Q: The target is an isoprenylcysteine carboxylmethyltransferase family protein: MPEAHLLGLAAGAVLQRTRPWPLPGPQSAHRLVGLPLFAAGAWRIARAVRAARTTALADPDLLVVTGPYAAARNPMYVGWALLHLGAAVAGGWGWMLVSYPPVAAWMHGEVLREERALDDAFGAEYRRYRAAVPRYLPRLTRSCS

The starting design is an 83-residue minibinder: DPIKLFLSMFFFLLKRYKERRKFKKKILKKFKKKAKKNKKGKKYLPALAQQTLSMADAYFFYKDPPTILFFLILIFFFASKGR

In silico complex, binder last:
Amino acid sequence: MPEAHLLGLAAGAVLQRTRPWPLPGPQSAHRLVGLPLFAAGAWRIARAVRAARTTALADPDLLVVTGPYAAARNPMYVGWALLHLGAAVAGGWGWMLVSYPPVAAWMHGEVLREERALDDAFGAEYRRYRAAVPRYLPRLTRSCS
Amino acid sequence: DPIKLFLSMFFFLLKRYKERRKFKKKILKKFKKKAKKNKKGKKYLPALAQQTLSMADAYFFYKDPPTILFFLILIFFFASKGR
């Protein structure tokens, strides 16, 4: 859930303010690595939101065969992961960086619970879908046979 | 008072998380009913259920985009004073 990443960033911000923990290295290196990650995360989130809004205007029983939701089962989660990590690195904020693993574990657990519920409801048909569409990241090498 | 504003953001996010979980549970129940009614091989129903649950994260959370942007700005500004 995106709320978990915001909660983790907020907790990290409080800790960073009260007991500063800077990441090692120059700020230019932090920005060089972190800003592209943040931008990629923001872009992926924007793509996912546009796709969801477009589908909400169309028939909600219509399967989406293109775009981020066709390429991965949970495209929003990768966007928030990149945004969280990008912000932490770009700012040089150690507390925000260490807040990521617990948030990521929490969110992954939520995804696994949803997958179990869908597997219980649909069985082999869901497992077939799951084999074809990856959980988080599109398969770059599957466009060929 | 920045501390009160941060606490309000914290509780708002927890409330939104709980509401999102309830909303997604309702969606899952809807698709479970569809699966029972239409047991004949609709191959797309599991994919549709997964897509609907995943899109709910985007739709529910981003119903009010200025609020999210405001929270991000608040978080980053607050953290920058602790550098």

Where do they meet?

A: Binder helices 1 and 3 flank the target's largely hydrophobic N-terminal helix. Helix 1 also reaches target W106–F122, while helix 2 lies between target V49–N74 and L118–Y129. All structures and outcomes here are computed, with no affinity measurements behind them. The best design so far, called the template, is the basis and comparison for each candidate.

Q: What does I75E/F76Y/K81R do?

A: Binder I75 touches target L9 and A10; F76 meets target F38, A87 and W93; K81 meets target R17. The edits are predicted to be tolerated, but the template stays. The pose shifts and those contacts disappear, which leaves the unchanged ranking unexplained.

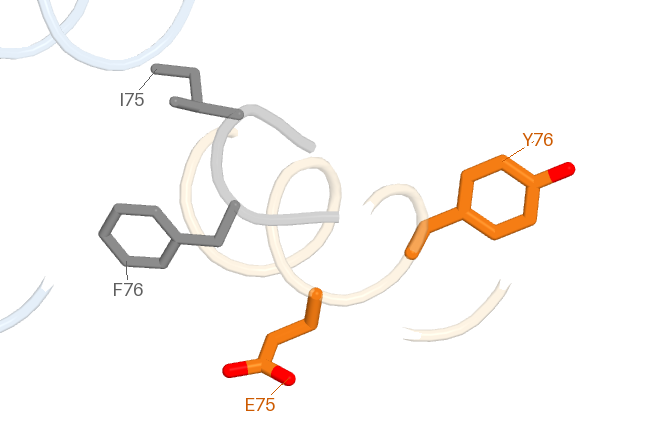
F76Y and I75E, with the old binder overlaid on the new pose and no target residue near enough to draw; close-ups show old side chains gray, new ones orange and target residues blue. Each close-up shows one of several predicted models, with close polar atoms joined by dashes; the discussion ignores those that don't recur across predictions.

Q: And R20K/K34R/F61K?

A: Binder R20 and K34 form salt bridges with target E3 and D61, while F61 rests on target P2 and W80. The candidate ranks level and is set aside. Both bridges survive, as the charges are conserved. K61 loses contact, suggesting the ring is dispensable.

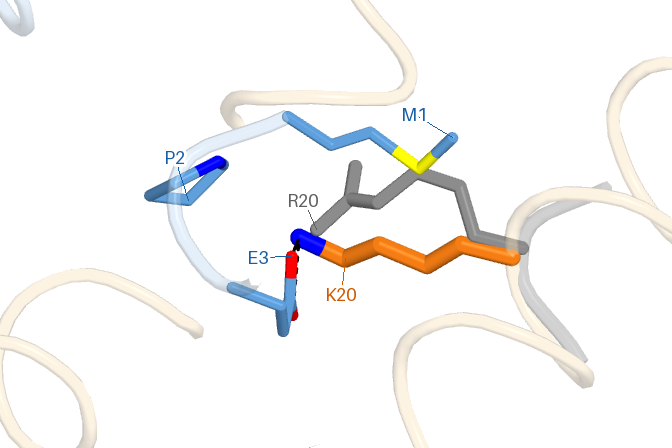
R20K beside target M1, P2 and E3.

Q: How does L13F/Q50K/I75V fare?

A: Binder L13 covers target E3, L6 and L7; Q50 hydrogen-bonds to target Y126; I75 touches target L9 and A10. The modelled interface is comparable, so nothing is adopted. F13 and V75 preserve their packing, and K50 trades its bond for links to target N74 and E114, perhaps an even exchange.

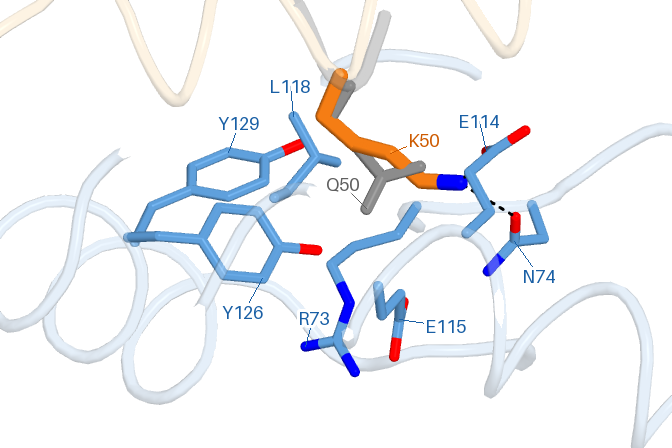
Q50K among target R73, N74, E114 and Y126.

Q: What about K24R/A35L/L48F/G82A?

A: Binder K24 pairs with target E114, A35 touches target F122, L48 meets target D61 and L63, and G82 grazes target R17. The result is a predicted loss. The larger residues keep these partners, but binder L28 leaves target A117. Added bulk may disturb the fit, though no single edit can be blamed.

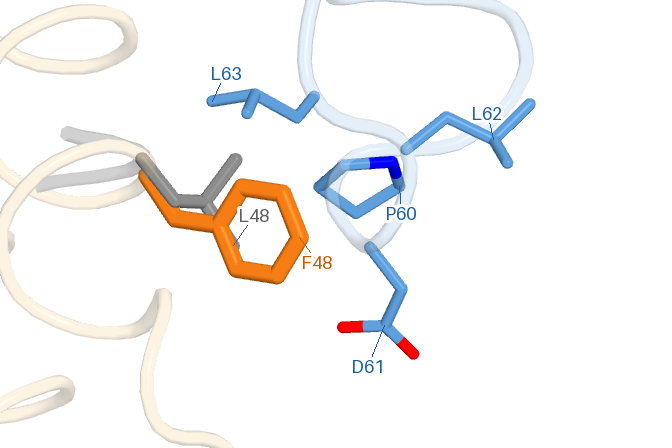
L48F against target P60–L63.

Q: What follows from Y17D/F78V/R83Q?

A: Binder Y17 hydrogen-bonds to target W106 and E110, F78 covers target A13, V14 and R17, and R83 skims target W93. The ranking holds steady, as does the template. D17 touches only target M1, and V78 gives up target V14. New packing by binder F6 and M9 may compensate.

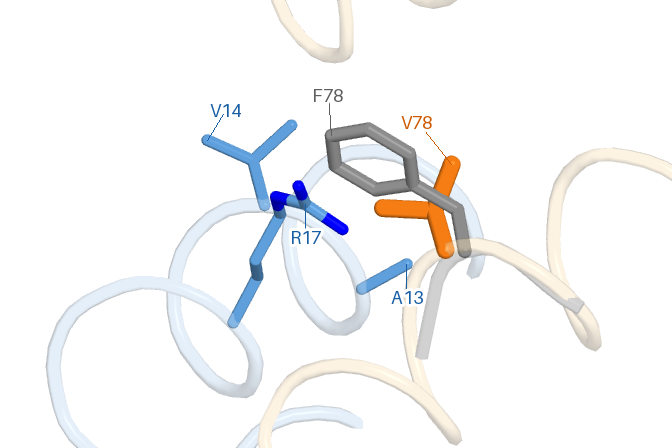
F78V near target A13, V14 and R17.

Q: And Q50R/Q51Y/F61L?

A: Binder Q50 bonds to target Y126, Q51 to the backbone of target V64 and Y69, and F61 touches target P2 and W80. The modelled interface deteriorates. R50 gains a salt bridge to target E114, but both glutamines' hydrogen bonds vanish. Y51 only packs, so losing the amide's backbone bonds is a plausible cost.

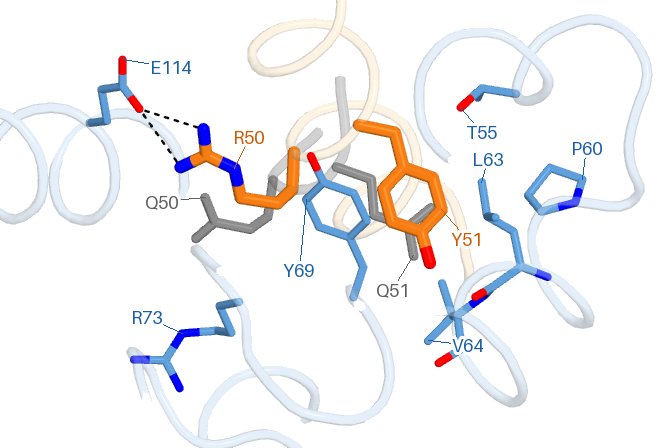
Q50R and Q51Y among target V64, Y69, R73 and E114.

Q: What happens with L13W/A49F?

A: Binder L13 lies on target E3, L6 and L7, and A49 on target F122. This candidate ranks lower. W13 exchanges target L6 for M1, F49 adds target L118, and binder F10 loses target L7. The large rings may displace helix 1.

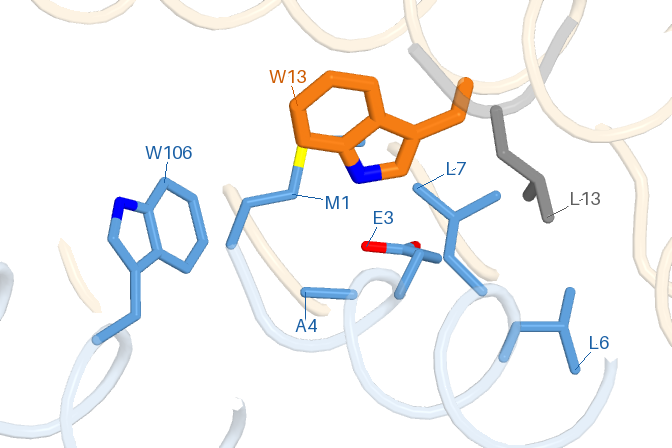
L13W beside target M1, E3 and L7.

Q: How about P46I/D57Q?

A: Binder P46 sits against target F122, E125 and Y126, while D57 lightly brushes target M1 and M76. No net change is predicted, and the template stands. I46 adds target Y129 and Q57 settles onto both methionines, possibly offset by binder Y17 losing target W106.

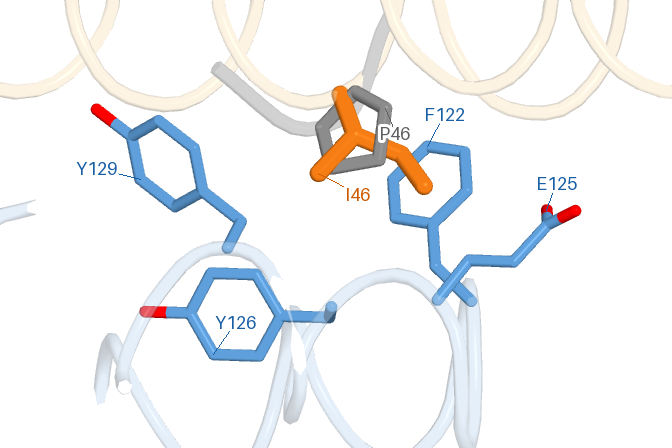
P46I against target F122, E125, Y126 and Y129.

Q: And D57V/I75F?

A: Binder D57 hardly reaches target P2, and I75 rests on target L9 and A10. The pair is predicted to be damaging. V57 now contacts target P2, while F75 leaves target L9 for A13 and V14. Binder Y17 and K34 lose their bonds to target W106 and D61, suggesting wider disturbance.

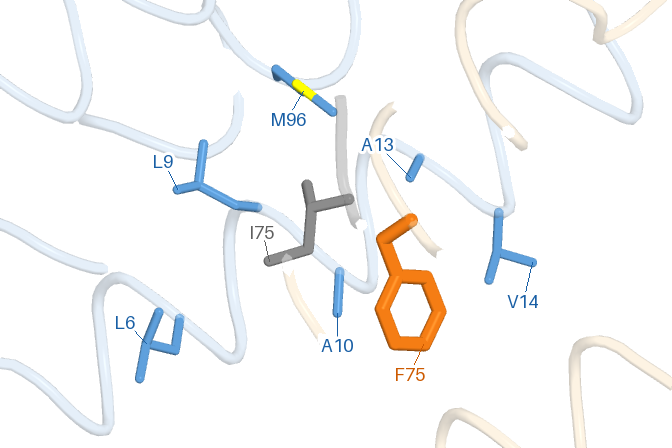
I75F along target L9, A10, A13 and V14.

Q: What does R20I/M55W/I75E do?

A: Binder R20 pairs with target E3; M55 nestles among target A52, T55, V64 and Y69; I75 meets target L9 and A10. It is inferior by the score. The pose shifts, the bridge disappears, E75 loses contact and W55 retains only target A52. Since I75E appeared in a tolerated candidate, the lost bridge or oversized tryptophan seems likelier to be responsible.

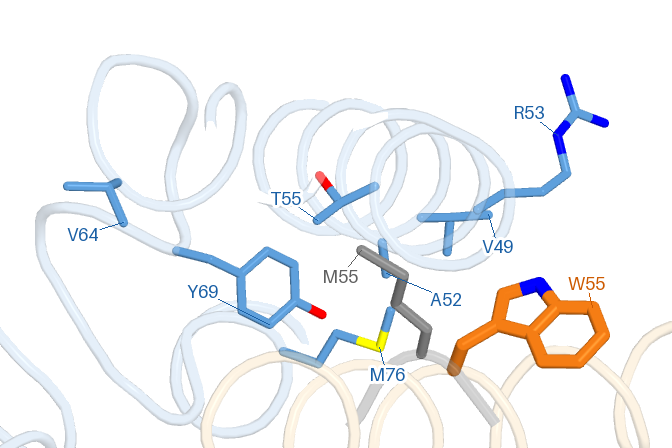
M55W near target A52, T55, V64 and Y69.

Q: And F6L/K43M/L53Y/I75L?

A: Binder F6 covers target A10 and V14, K43 grazes target E125, L53 touches target L118, and I75 meets target L9 and A10. A loss is predicted. L75 adds target A13, but L6 barely reaches its partners, M43 makes no contact, and Y53 swaps target L118 for E114. Thinner hydrophobic packing may be the reason.

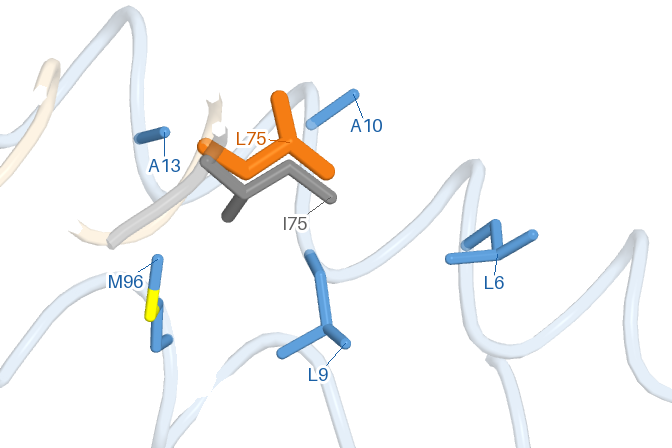
I75L beside target L9, A10 and A13.

Q: What comes of P46A/R83N?

A: Binder P46 touches target F122, E125 and Y126, and R83 skims target W93. The modelled interface improves, making this the template. A46 keeps those partners and N83 remains peripheral, while binder K42, K43 and Y44 gain contacts. Alanine may let helix 2 settle better than proline does, although the edits are not separated.

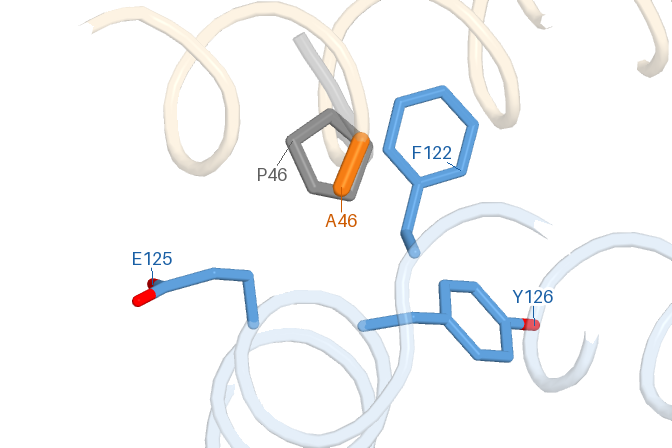
P46A against target F122, E125 and Y126.

Q: How does K24R/I75R/F78L fare?

A: Binder K24 pairs with target E114, I75 touches target L9 and A10, and F78 covers target A13, V14 and R17. It ranks below the template. R24 keeps the bridge, R75 loses contact, and L78 leaves target A13 and V14 for Q16 and W93. Uncovering that hydrophobic stretch may contribute.

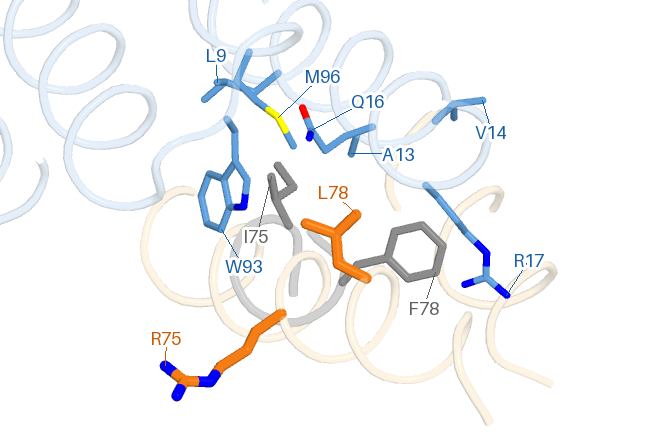
F78L and I75R near target L9, A13, R17 and W93.

Q: What about D1S/L48M/Y62E/K81N?

A: Binder D1 has no partner, L48 meets target D61 and L63, Y62 meets target V49 and R53, and K81 touches target R17. The set is predicted to be neutral and is not kept. M48 adds target L62 and E62 forms a salt bridge with target R53, perhaps balanced by contacts lost at binder positions 42–44.

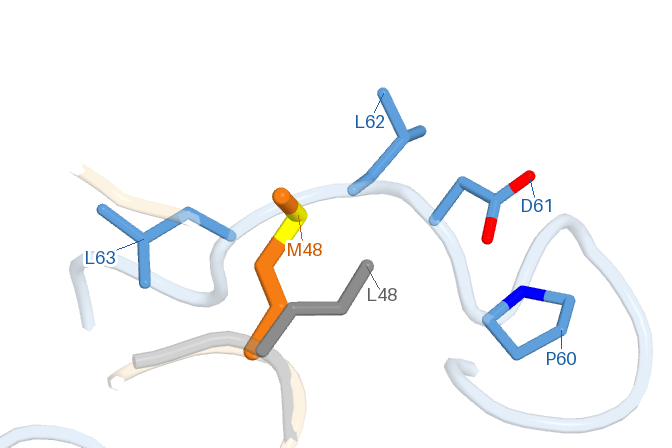
L48M against target P60–L63.

Q: And K43E/Y44E/T52R/L53M?

A: Binder K43 touches target E125, Y44 bonds to the backbone of target D61 and L63, T52 has no steady partner, and L53 meets target L118. A predicted gain makes this the template. E43 pairs with target R128, R52 bonds to the backbone of target P60 and L62, and M53 spans target E114 and L118. Together these probably outweigh the bonds E44 gives up.

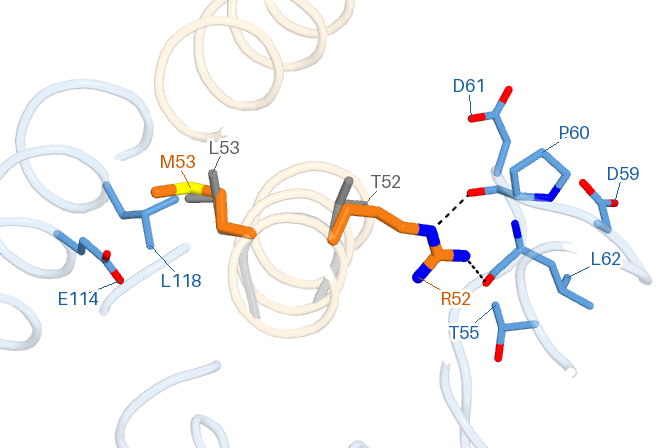
T52R and L53M with target P60, L62, E114 and L118.

Q: What does L28N/R52H/L72R/K81R do?

A: Binder L28 rests on target A117 and L118, R52 bonds to target P60 and L62, L72 touches target L6, and K81 meets target R17. The modelled interface deteriorates. N28 barely makes contact, H52 bonds only to target P60, and both new arginines lack partners. Polar residues probably suit the two leucine sites poorly.

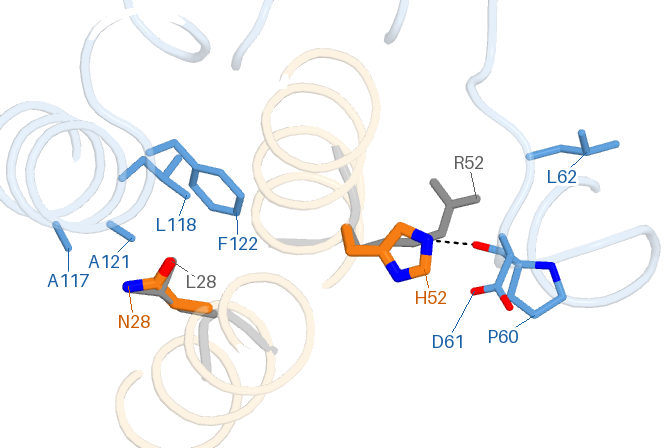
R52H and L28N near target P60, L62, A117 and L118.

Q: And L28Y/Y62Q?

A: Binder L28 touches target A117 and L118, and Y62 touches target V49 and R53. The candidate is inferior by the score. Y28 gains a hydrogen bond to target A117's backbone and Q62 one to target R53, while binder K42 loses its bridge to target E125. These contacts do not clearly explain the drop.

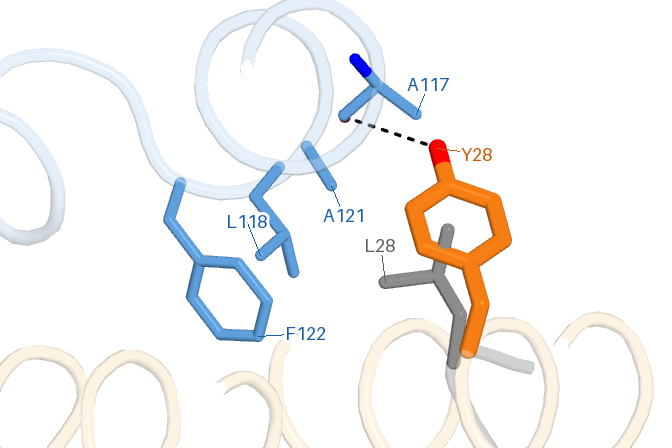
L28Y beside target A117, L118 and A121.

Q: What happens with L13F/Y17R/R21K/A79D?

A: Binder L13 covers target E3, L6 and L7; Y17 bonds to target E110; R21 lies near target R113; A79 touches target A13 and W93. The combination is predicted to be damaging. F13 leaves target L6, K21 has no partner, and D79 loses target A13. Binder R17 pairs with target E110 but approaches target R113, so repulsion may contribute, as may aspartate on a hydrophobic surface.

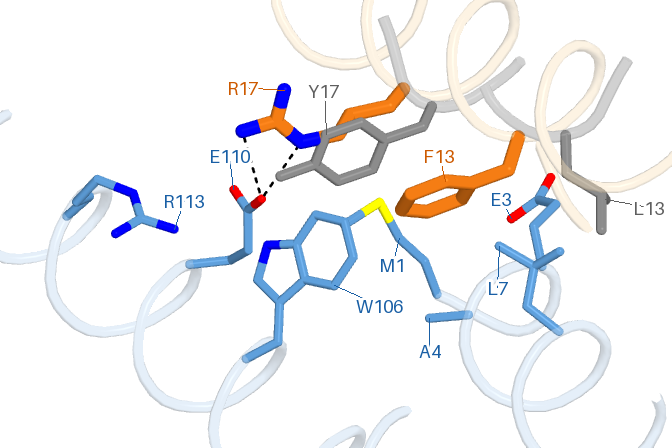
Y17R and L13F near target L7, W106, E110 and R113.

Q: How does F61R/S80Y/N83Q fare?

A: Binder F61 now touches target I45, V49 and M76, while S80 and N83 graze target W93. The candidate ranks higher and becomes the template. R61 has no steady partner and Y80 stays marginal, but Q83 bonds to target G91's backbone and binder R21 pairs with target E110. Glutamine at 83 also appeared in a neutral candidate, so the cause remains uncertain.

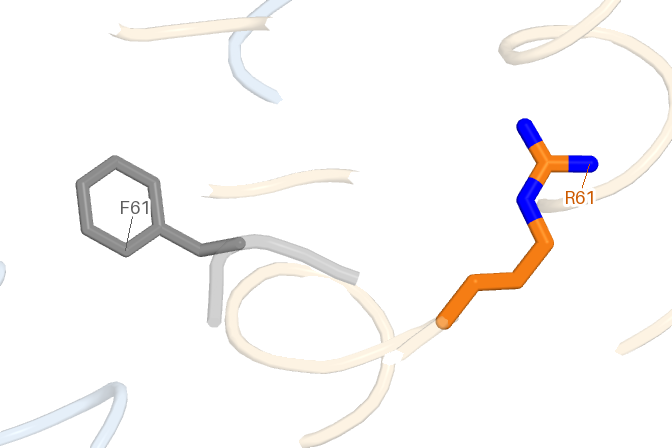
F61R, with the old binder overlaid on the new pose and no target residue near enough to draw.

Q: Which design is best overall?

A: That one, which ranks far above the start and has a confidently predicted interface. It carries K43E/Y44E/P46A/T52R/L53M/F61R/S80Y/R83Q, and its sequence is: DPIKLFLSMFFFLLKRYKERRKFKKKILKKFKKKAKKNKKGKEELAALAQQRMSMADAYFRYKDPPTILFFLILIFFFAYKGQ

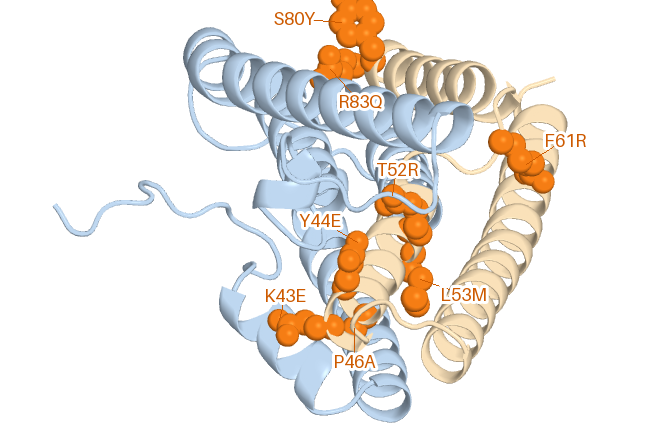
The final complex, with the target pale blue, the binder pale orange and side chains that differ from the start as orange spheres.

Q: What does this target want from a binder?

A: The predictions favor hydrophobic binder residues at 6, 10, 13, 75 and 78 along the target's N-terminal helix, and at 28 and 53 against target L118. On helix 2, they favor alanine at 46 and 49 beside target F122, methionine at 55, and Q51 and R52 bonding to the target backbone. Binder R20, K24, K34 and E43 complement target E3, E114, D61 and R128.

Because the edits come in groups, the warnings are tentative. Lower-ranking candidates put large rings at binder positions 49, 51, 53 and 55, polar residues at 28, 72 and 79, or arginine at 17 near target R113. Additional contacts alone do not ensure a predicted gain.